The site on this GYD family protein posed a mixed chemical problem. Its helices and strands presented small alanines and larger nonpolar side chains among arginines, glutamates and other polar groups. A binder had to cover the greasy surfaces while leaving the polar ones either a partner or access to water.

Target sequence: MSTFVMLTHIDPEVLRNPHSYEELERRAMDAIHAQCPQVQWKSSYAVLGPNDYVDVFEAPDNETAAKVSALIRTHGRAHSEVWAATEWAKFKHMLHEMPA

Starting minibinder, 94 residues: SERLRRMIAELEGLIADDRVERARLVVEEDRVERKLDEAEKNGDEKSAKKYEAELVEVNLRVVLVENRIREYQFMLWLVKRKLAAAEARERHHH

The predicted pose of the binder on its target:
């Protein structure tokens, strides 16, 4: 299992109507539960920045995490990116092991 | 340092190729999305379900190529840092 960070931007028109947003969220999450059952949601945050949500979840591989993002884009009518996340200590270790 | 310069050139080429592929997929995404919107507007539920499944597949391919570009960009950043350090040592020696 690996950790992924997902950044989601919702069309402002959708965000202004809570009923529409809540329905799109439900459809997207239903699709994720049905098609990506191995995903473990860790946290979700509404954020103040260029994106509207940040989600942290675990998935078995990059393809599964990419599927989560694709389902958000398709059913949620939102733009999303999914980033593989590496613990800071592991990141520093990787820098030292790069071949010359 | 020649190995590091070769790695940079190769990664830049891979990124360029993937940007072309992403552009191609985005055009396909737009096409499928328009067909989905038309099917929904016409109440054609069978076609709408078909195009929705196609849109998920195209979006998956877009996300995968975007992630690969990010991976190459990260590798490129690492290699450039190593090259800068190597060149700094060469200047000290010279």
């Amino acid at each position: 299992m690996s950790t992924f960070v997902m950044l989601t931007h919702i069309d402002p028109e959708v965000l202004r109507n809570p009923h529409s947003y809540e329905e799109l969220e439900r459809r997207a999450m239903d699709a994720i539960h049905a098609q990506c059952p191995q995903v473990q949601w860790k946290s979700s945050y509404a954020v103040l920045g260029p994106n509207d949500y940040v989600d942290v979840f675990e998935a078995p591989d990059n393809e599964t995490a990419a599927k989560v993002s694709a389902l958000i884009r398709t059913h949620g009518r939102a733009h999303s990116e999914v980033w593989a996340a590496t613990e800071w200590a592991k990141f520093k270790h990787m820098l030292h092991e790069m071949p010359a | 340092s020649e190995r590091l310069r070769r790695m940079i050139a190769e990664l830049e080429g891979l990124i360029a190729d993937d940007r072309v592929e992403r552009a191609r997929l985005v055009v396909e995404e737009d096409r499928v999305e328009r067909k989905l919107d038309e099917a929904e507007k016409n109440g054609d539920e069978k076609s709408a379900k078909k195009y929705e499944a196609e849109l998920v597949e195209v979006n998956l391919r877009v996300v995968l190529v975007e992630n690969r570009i990010r991976e190459y960009q990260f590798m490129l950043w690492l290699v450039k840092r190593k090259l800068a350090a190597a060149e700094a040592r060469e200047r000290h020696h010279h």

All structures and binding outcomes here were computed, reflecting a model's assessment of each interface rather than a measurement. The binder initially met the target mostly through its second helix. Each candidate was made from the best design so far, called the working design, and its edits were carried forward only if the prediction improved.

## Candidate 1: K82Q and A86V

Late in the binder's second helix, K82 rested against target M98, while A86 had no lasting contact. Against the working design, the variant roughly tied on predicted affinity. Q82 only grazed target P99 and V86 found no partner, although binder W77 reached target L95, and binder A85 and R89 met target A100. The lysine appeared dispensable.

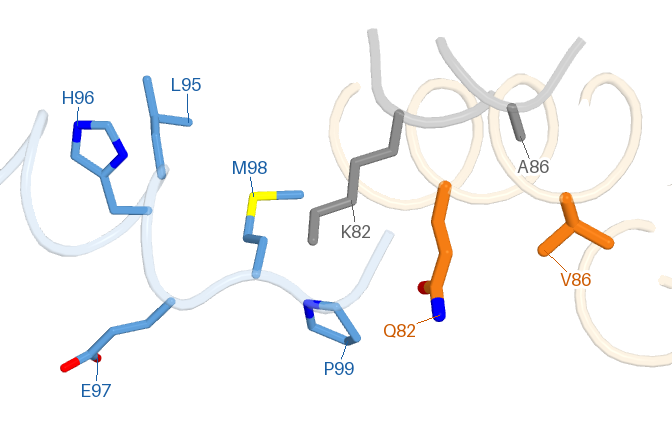
K82Q and A86V near target M98 and P99, with old side chains gray, new ones orange and target residues blue. Here and below, any dashes link polar atoms that lie close in one sampled model; only those that persist from model to model count as bonds in the text.

## Candidate 2: E66Q and R70Q

These edits neutralized two binder charges: E66, paired with target R73, and R70, which paired with target E81 and leaned on W83. The predicted outcome for binding was a steep decline. The model could no longer place the binder reliably. Removing the salt bridges without adding nonpolar contact may have been responsible.

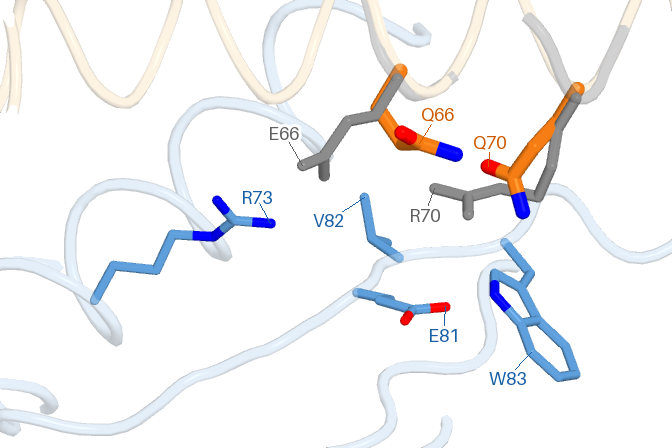
E66Q and R70Q laid onto the earlier design's pose, beside target R73, E81 and W83.

## Candidate 3: V63N and E71D

Binder V63 nestled among target A66, S69 and R73, whereas E71 had no steady partner. The variant was predicted to bind far less tightly than the working design, and no dependable arrangement emerged. Burying a polar amide in place of valine was a plausible cost, though E71D may have contributed.

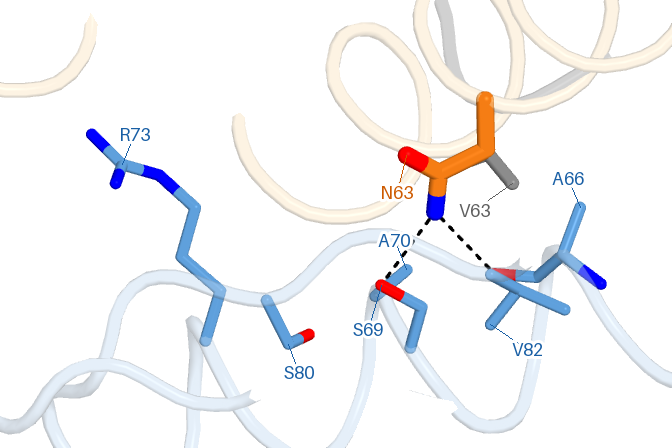
V63N among target A66, S69, A70 and R73.

## Candidate 4: V62Y and V63A

Binder V62 only brushed target R73, next to the contacts of V63 with target A66, S69 and R73. With both edits, the binder was expected to bind about as tightly. A63 retained only target A66, while Y62 lay against target R73, which lost its salt bridge to binder E66. The tyrosine and new hydrogen bonds from binder N59 and E71 may have offset the losses.

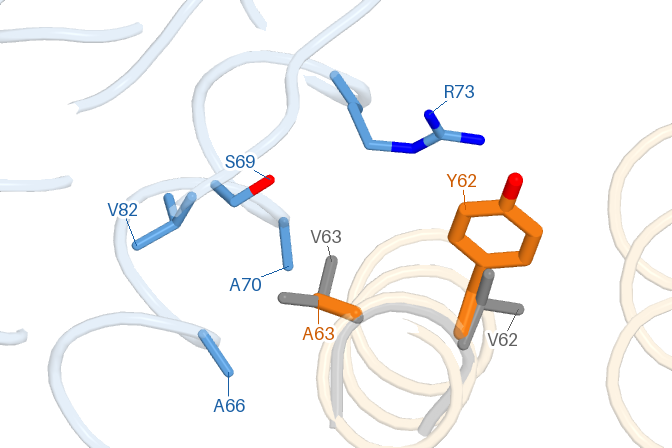
V62Y and V63A near target A66, S69 and R73.

## Candidate 5: L60E and K82E

Glutamates replaced binder L60, which covered target A66 and K67, and binder K82, which touched target M98. Predicted affinity stood below that of the working design. E60 kept the same neighbors but formed no salt bridge with K67, and E82 skimmed target P99 and A100. A carboxylate, costly to strip of water, probably suited position 60 less well than leucine.

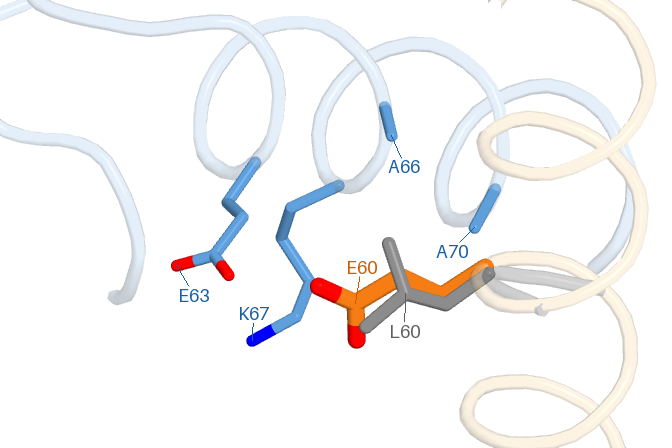
L60E beside target A66 and K67.

## Candidate 6: V56R and F74W

Binder V56 sat against target L71 and T74, and binder F74 against target F91 and M94. Modelled binding showed a large loss relative to the working design. The binder's placement became uncertain. Both edits added bulk, and arginine brought charge to a largely nonpolar spot, so either could have spoiled the fit.

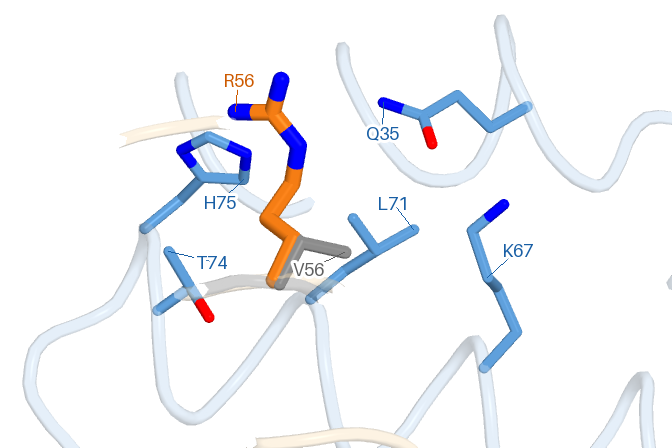
V56R laid onto the earlier design's pose, near target K67, L71 and T74.

## Candidate 7: N59Y and N67Q

Binder N59 lay against target A70 and R73 and hydrogen-bonded to T74, while binder N67 hardly reached target A66 and V82. Against the working design, the variant lost heavily on predicted affinity. No trustworthy complex resulted. A tyrosine ring may have been unable to reproduce the compact polar fit of N59, but its effect was not isolated.

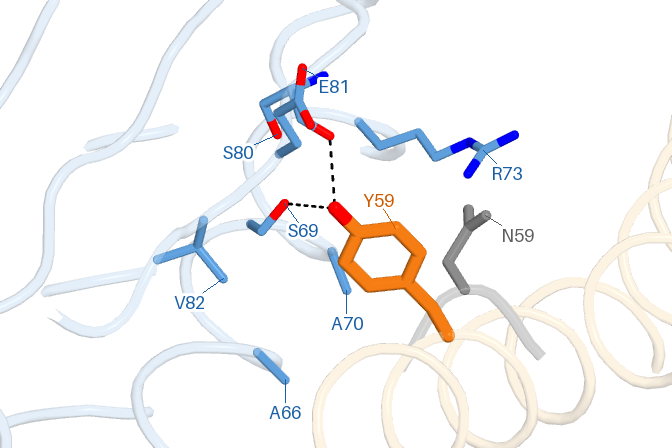
N59Y near target S69, A70 and R73.

## Candidate 8: N67M and R70Y

Methionine replaced binder N67, in faint contact with target A66 and V82, and tyrosine replaced binder R70, the partner of target E81 and W83. The predicted outcome for binding was an improvement, and both edits entered the working design.

M67 settled against target F4, N62, A66 and V82. Y70 gave up the salt bridge but stayed against W83, and binder E40 gained a salt bridge to target R77. The flexible, nonpolar methionine probably filled an underused patch, although the credit belonged to the pair.

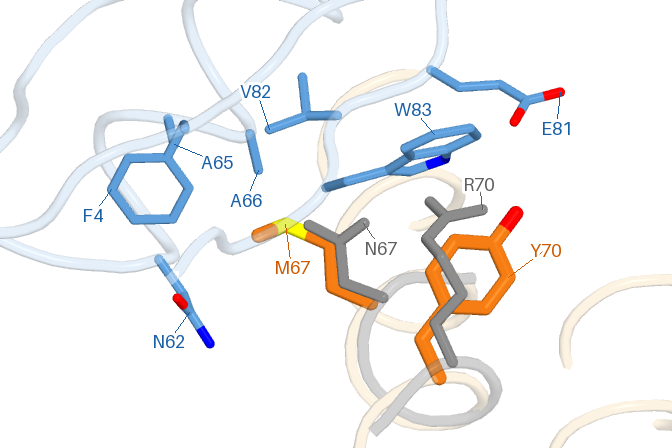
N67M and R70Y with target F4, N62, A66, V82 and W83.

## Candidate 9: E66L and A85K

Binder E66 formed a salt bridge with target R73, and A85 had no regular contact. The variant was predicted to bind more tightly, and it became the working design.

L66 only brushed target R73 and E81, and K85 stayed unengaged. However, E29 on the binder's first helix now paired with R73, and binder Y70 rested against E81. Removing an acid near E81 may have eased repulsion while R73 found another partner, though neither edit was tried alone.

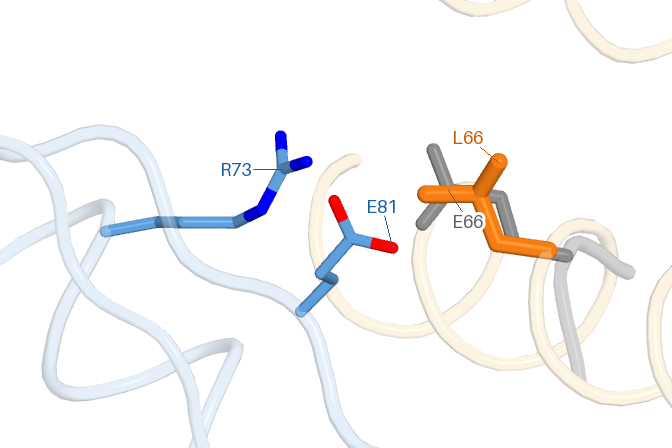
E66L near target R73 and E81.

## Candidate 10: L55Q and L64Y

Binder L55 touched target T74, and binder L64 touched target E63 and A66. With both leucines replaced, the binder was expected to bind much less tightly. Q55 stayed on T74, while Y64 traded E63 for N62. Binder D37 and E40 lost their salt bridges to target R77. Added polarity or bulk may have shifted how the helices sat.

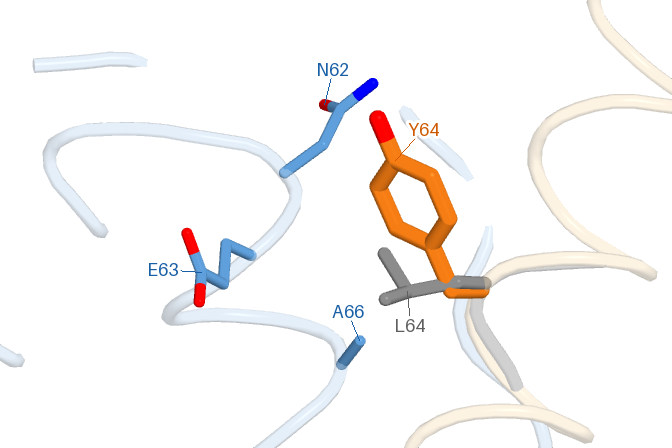
L64Y beside target N62, E63 and A66.

## Candidate 11: L36N and L55I

On the binder's first helix, L36 grazed target R77, and on its second, L55 met target T74. Computed affinity after these edits stood below that of the working design. N36 had no lasting contact, and I55 still met T74. Isoleucine branches closer to the backbone than leucine and may have fitted differently, but the contacts did not single out a cause.

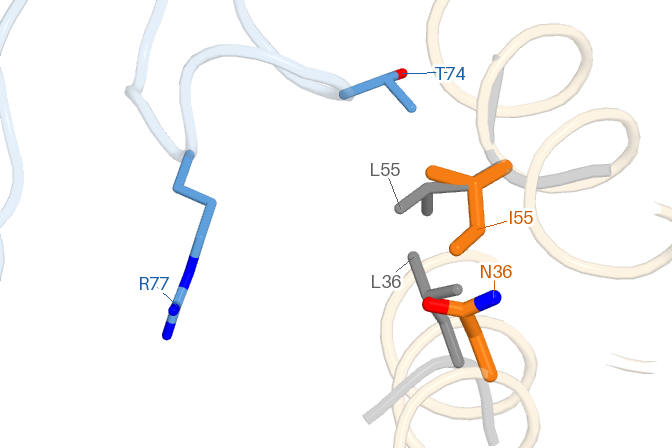
L36N and L55I near target T74 and R77.

## Candidate 12: M67E and K82Q

Binder M67 occupied the patch formed by target F4, N62, A66 and V82, while K82 by now only skimmed target P99. The result for modelled binding was a large loss, with no reliable placement of the binder. Since K82Q had been tolerated earlier, the likelier cause was a charge pressed into a mostly hydrophobic patch.

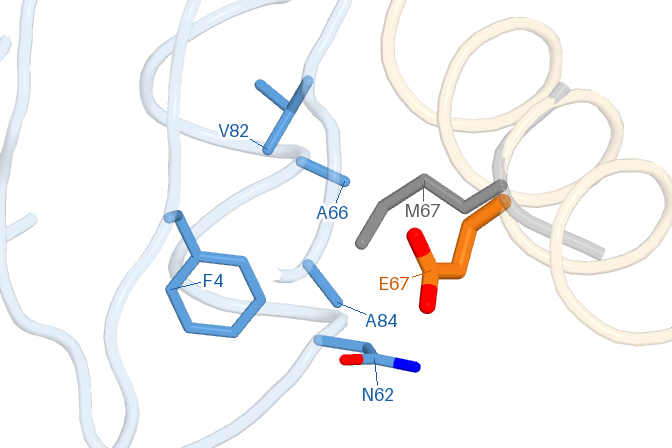
M67E laid onto the earlier design's pose, among target F4, N62, A66 and V82.

## Candidate 13: E40D and V56L

Binder E40 paired with target R77, and binder V56 contacted target K67, L71 and T74. The variant about tied with the working design on predicted affinity and was not kept. The shorter D40 lost the salt bridge, while L56 covered target A70, L71 and T74. Either that bridge mattered little or the leucine compensated.

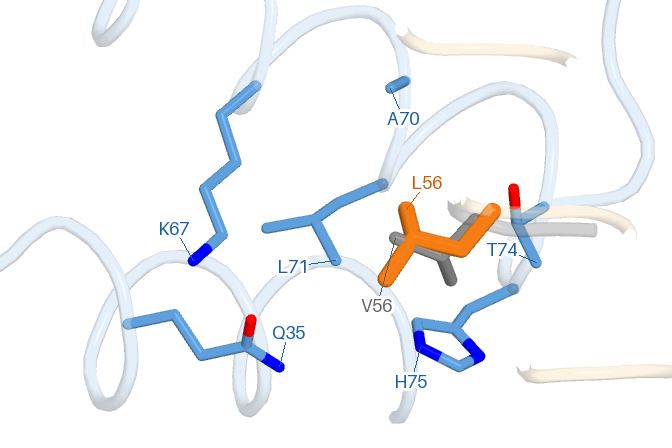
V56L with target K67, A70, L71 and T74.

## Candidate 14: F74I and L78A

Smaller side chains replaced binder F74 and L78, which rested on target F91 and M98 respectively. The predicted outcome was a sharp decline in binding. I74 and A78 kept those partners but presumably buried less surface, a reminder that a contact can persist while contributing less.

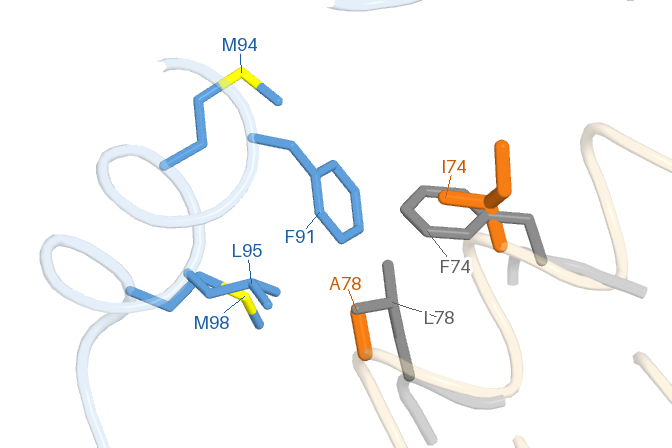
F74I and L78A beside target F91, M94, L95 and M98.

## Candidate 15: E52T and Y70H

Binder E52 paired with target R27 and hydrogen-bonded to H75. Binder Y70 hydrogen-bonded to target E81 and lay against it and W83. The variant was predicted to bind about as tightly as the working design, which stayed unchanged. T52 only grazed target T74 and H75, and H70 kept just the hydrogen bond. The contacts did not explain why these losses cost so little.

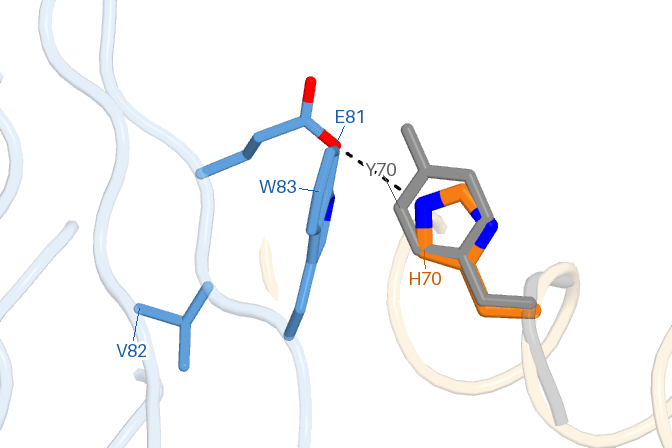
Y70H near target E81, V82 and W83.

## Candidate 16: E33D and N59M

Binder E33 paired with target R77, while binder N59, seated by target A70, hydrogen-bonded to R73 and T74. With these edits, the binder was expected to bind far less tightly. M59 still touched A70 and R73 but made no hydrogen bonds, D33 lost contact, and the salt bridges of binder E29 and D37 also vanished. The polar network seemed to have unravelled, through either edit or both.

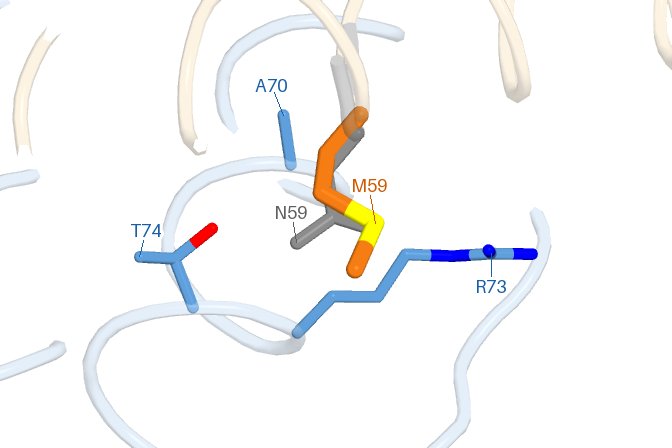
N59M beside target A70, R73 and T74.

## Candidate 17: E29R and V62I

Both binder positions faced target R73, E29 through a salt bridge and V62 through a glancing touch. Predicted affinity stood roughly level with that of the working design, so neither edit was kept. I62 remained marginal, and R29 put a like charge near R73. Perhaps water screened the repulsion.

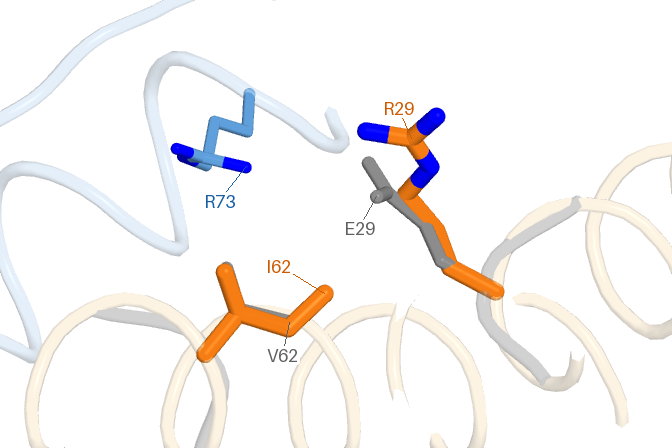
E29R and V62I near target R73.

## Candidate 18: V63W and K82G

Binder V63 fitted against target A66, S69 and R73, while K82 scarcely reached target P99. Computed binding showed a severe loss relative to the working design, and the model found no convincing complex. Tryptophan was probably too large for this spot, although glycine could also have weakened the helix.

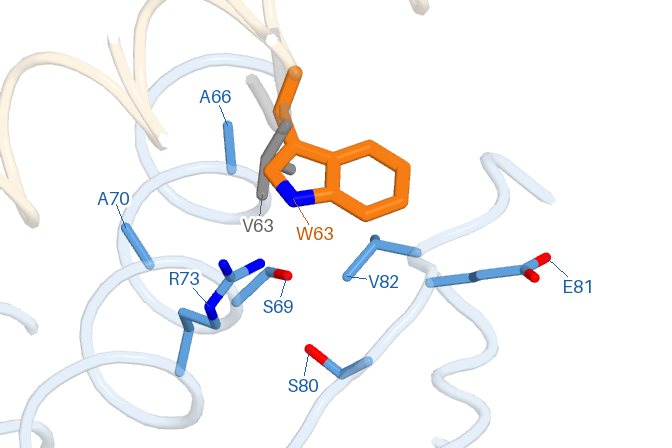
V63W among target A66, S69, R73 and V82.

## Candidate 19: N59D and V63H

Binder N59 hydrogen-bonded to target R73 and T74, and one turn along, V63 met target A66, S69 and R73. Against the working design, the variant lost by a wide margin on predicted affinity. D59 remained beside target A70 and R73 without those hydrogen bonds, while H63 gained one to S69 but left R73. Aspartate lacks asparagine's donor group and histidine is bulkier and more polar than valine, so both may have hurt.

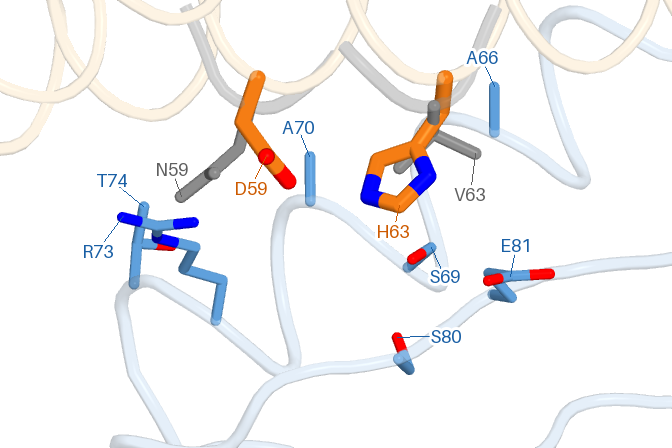
N59D and V63H with target A66, S69, R73 and T74.

## The final design

The best design overall was candidate 9, carrying E66L, N67M, R70Y and A85K. It was predicted to bind far better than the start, with a confidently modelled interface.

Final sequence: SERLRRMIAELEGLIADDRVERARLVVEEDRVERKLDEAEKNGDEKSAKKYEAELVEVNLRVVLVLMRIYEYQFMLWLVKRKLAKAEARERHHH

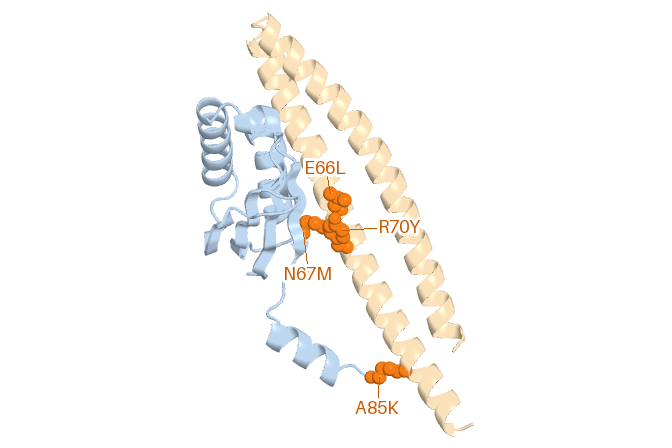
The final complex, with the target pale blue, the binder pale orange and side chains that differ from the start as orange spheres.

## What this target wanted

Because edits came in pairs, preferences at single positions remained inferences. The predictions favored a largely nonpolar face on the binder's second helix, with methionine at 67 against target F4 and V82, a small nonpolar residue at 63, and valine or leucine at 56. They favored keeping leucines at 55, 60 and 64, and the large F74 and L78 against target F91 and M98. Within that face, asparagine at 59 supplied hydrogen bonds to target R73 and T74, and every candidate that replaced it fared much worse.

Binder position 70 suited a ring able to hydrogen-bond to target E81, and position 66 accepted leucine. Acids on the first helix complemented target R73 and R77, though the salt bridges from 29 and 40, like that from 52 on the second helix, appeared expendable. The predictions argued against charge at binder positions 56, 60 and 67, against polar or bulky residues at 63, and against shrinking 74 and 78 together.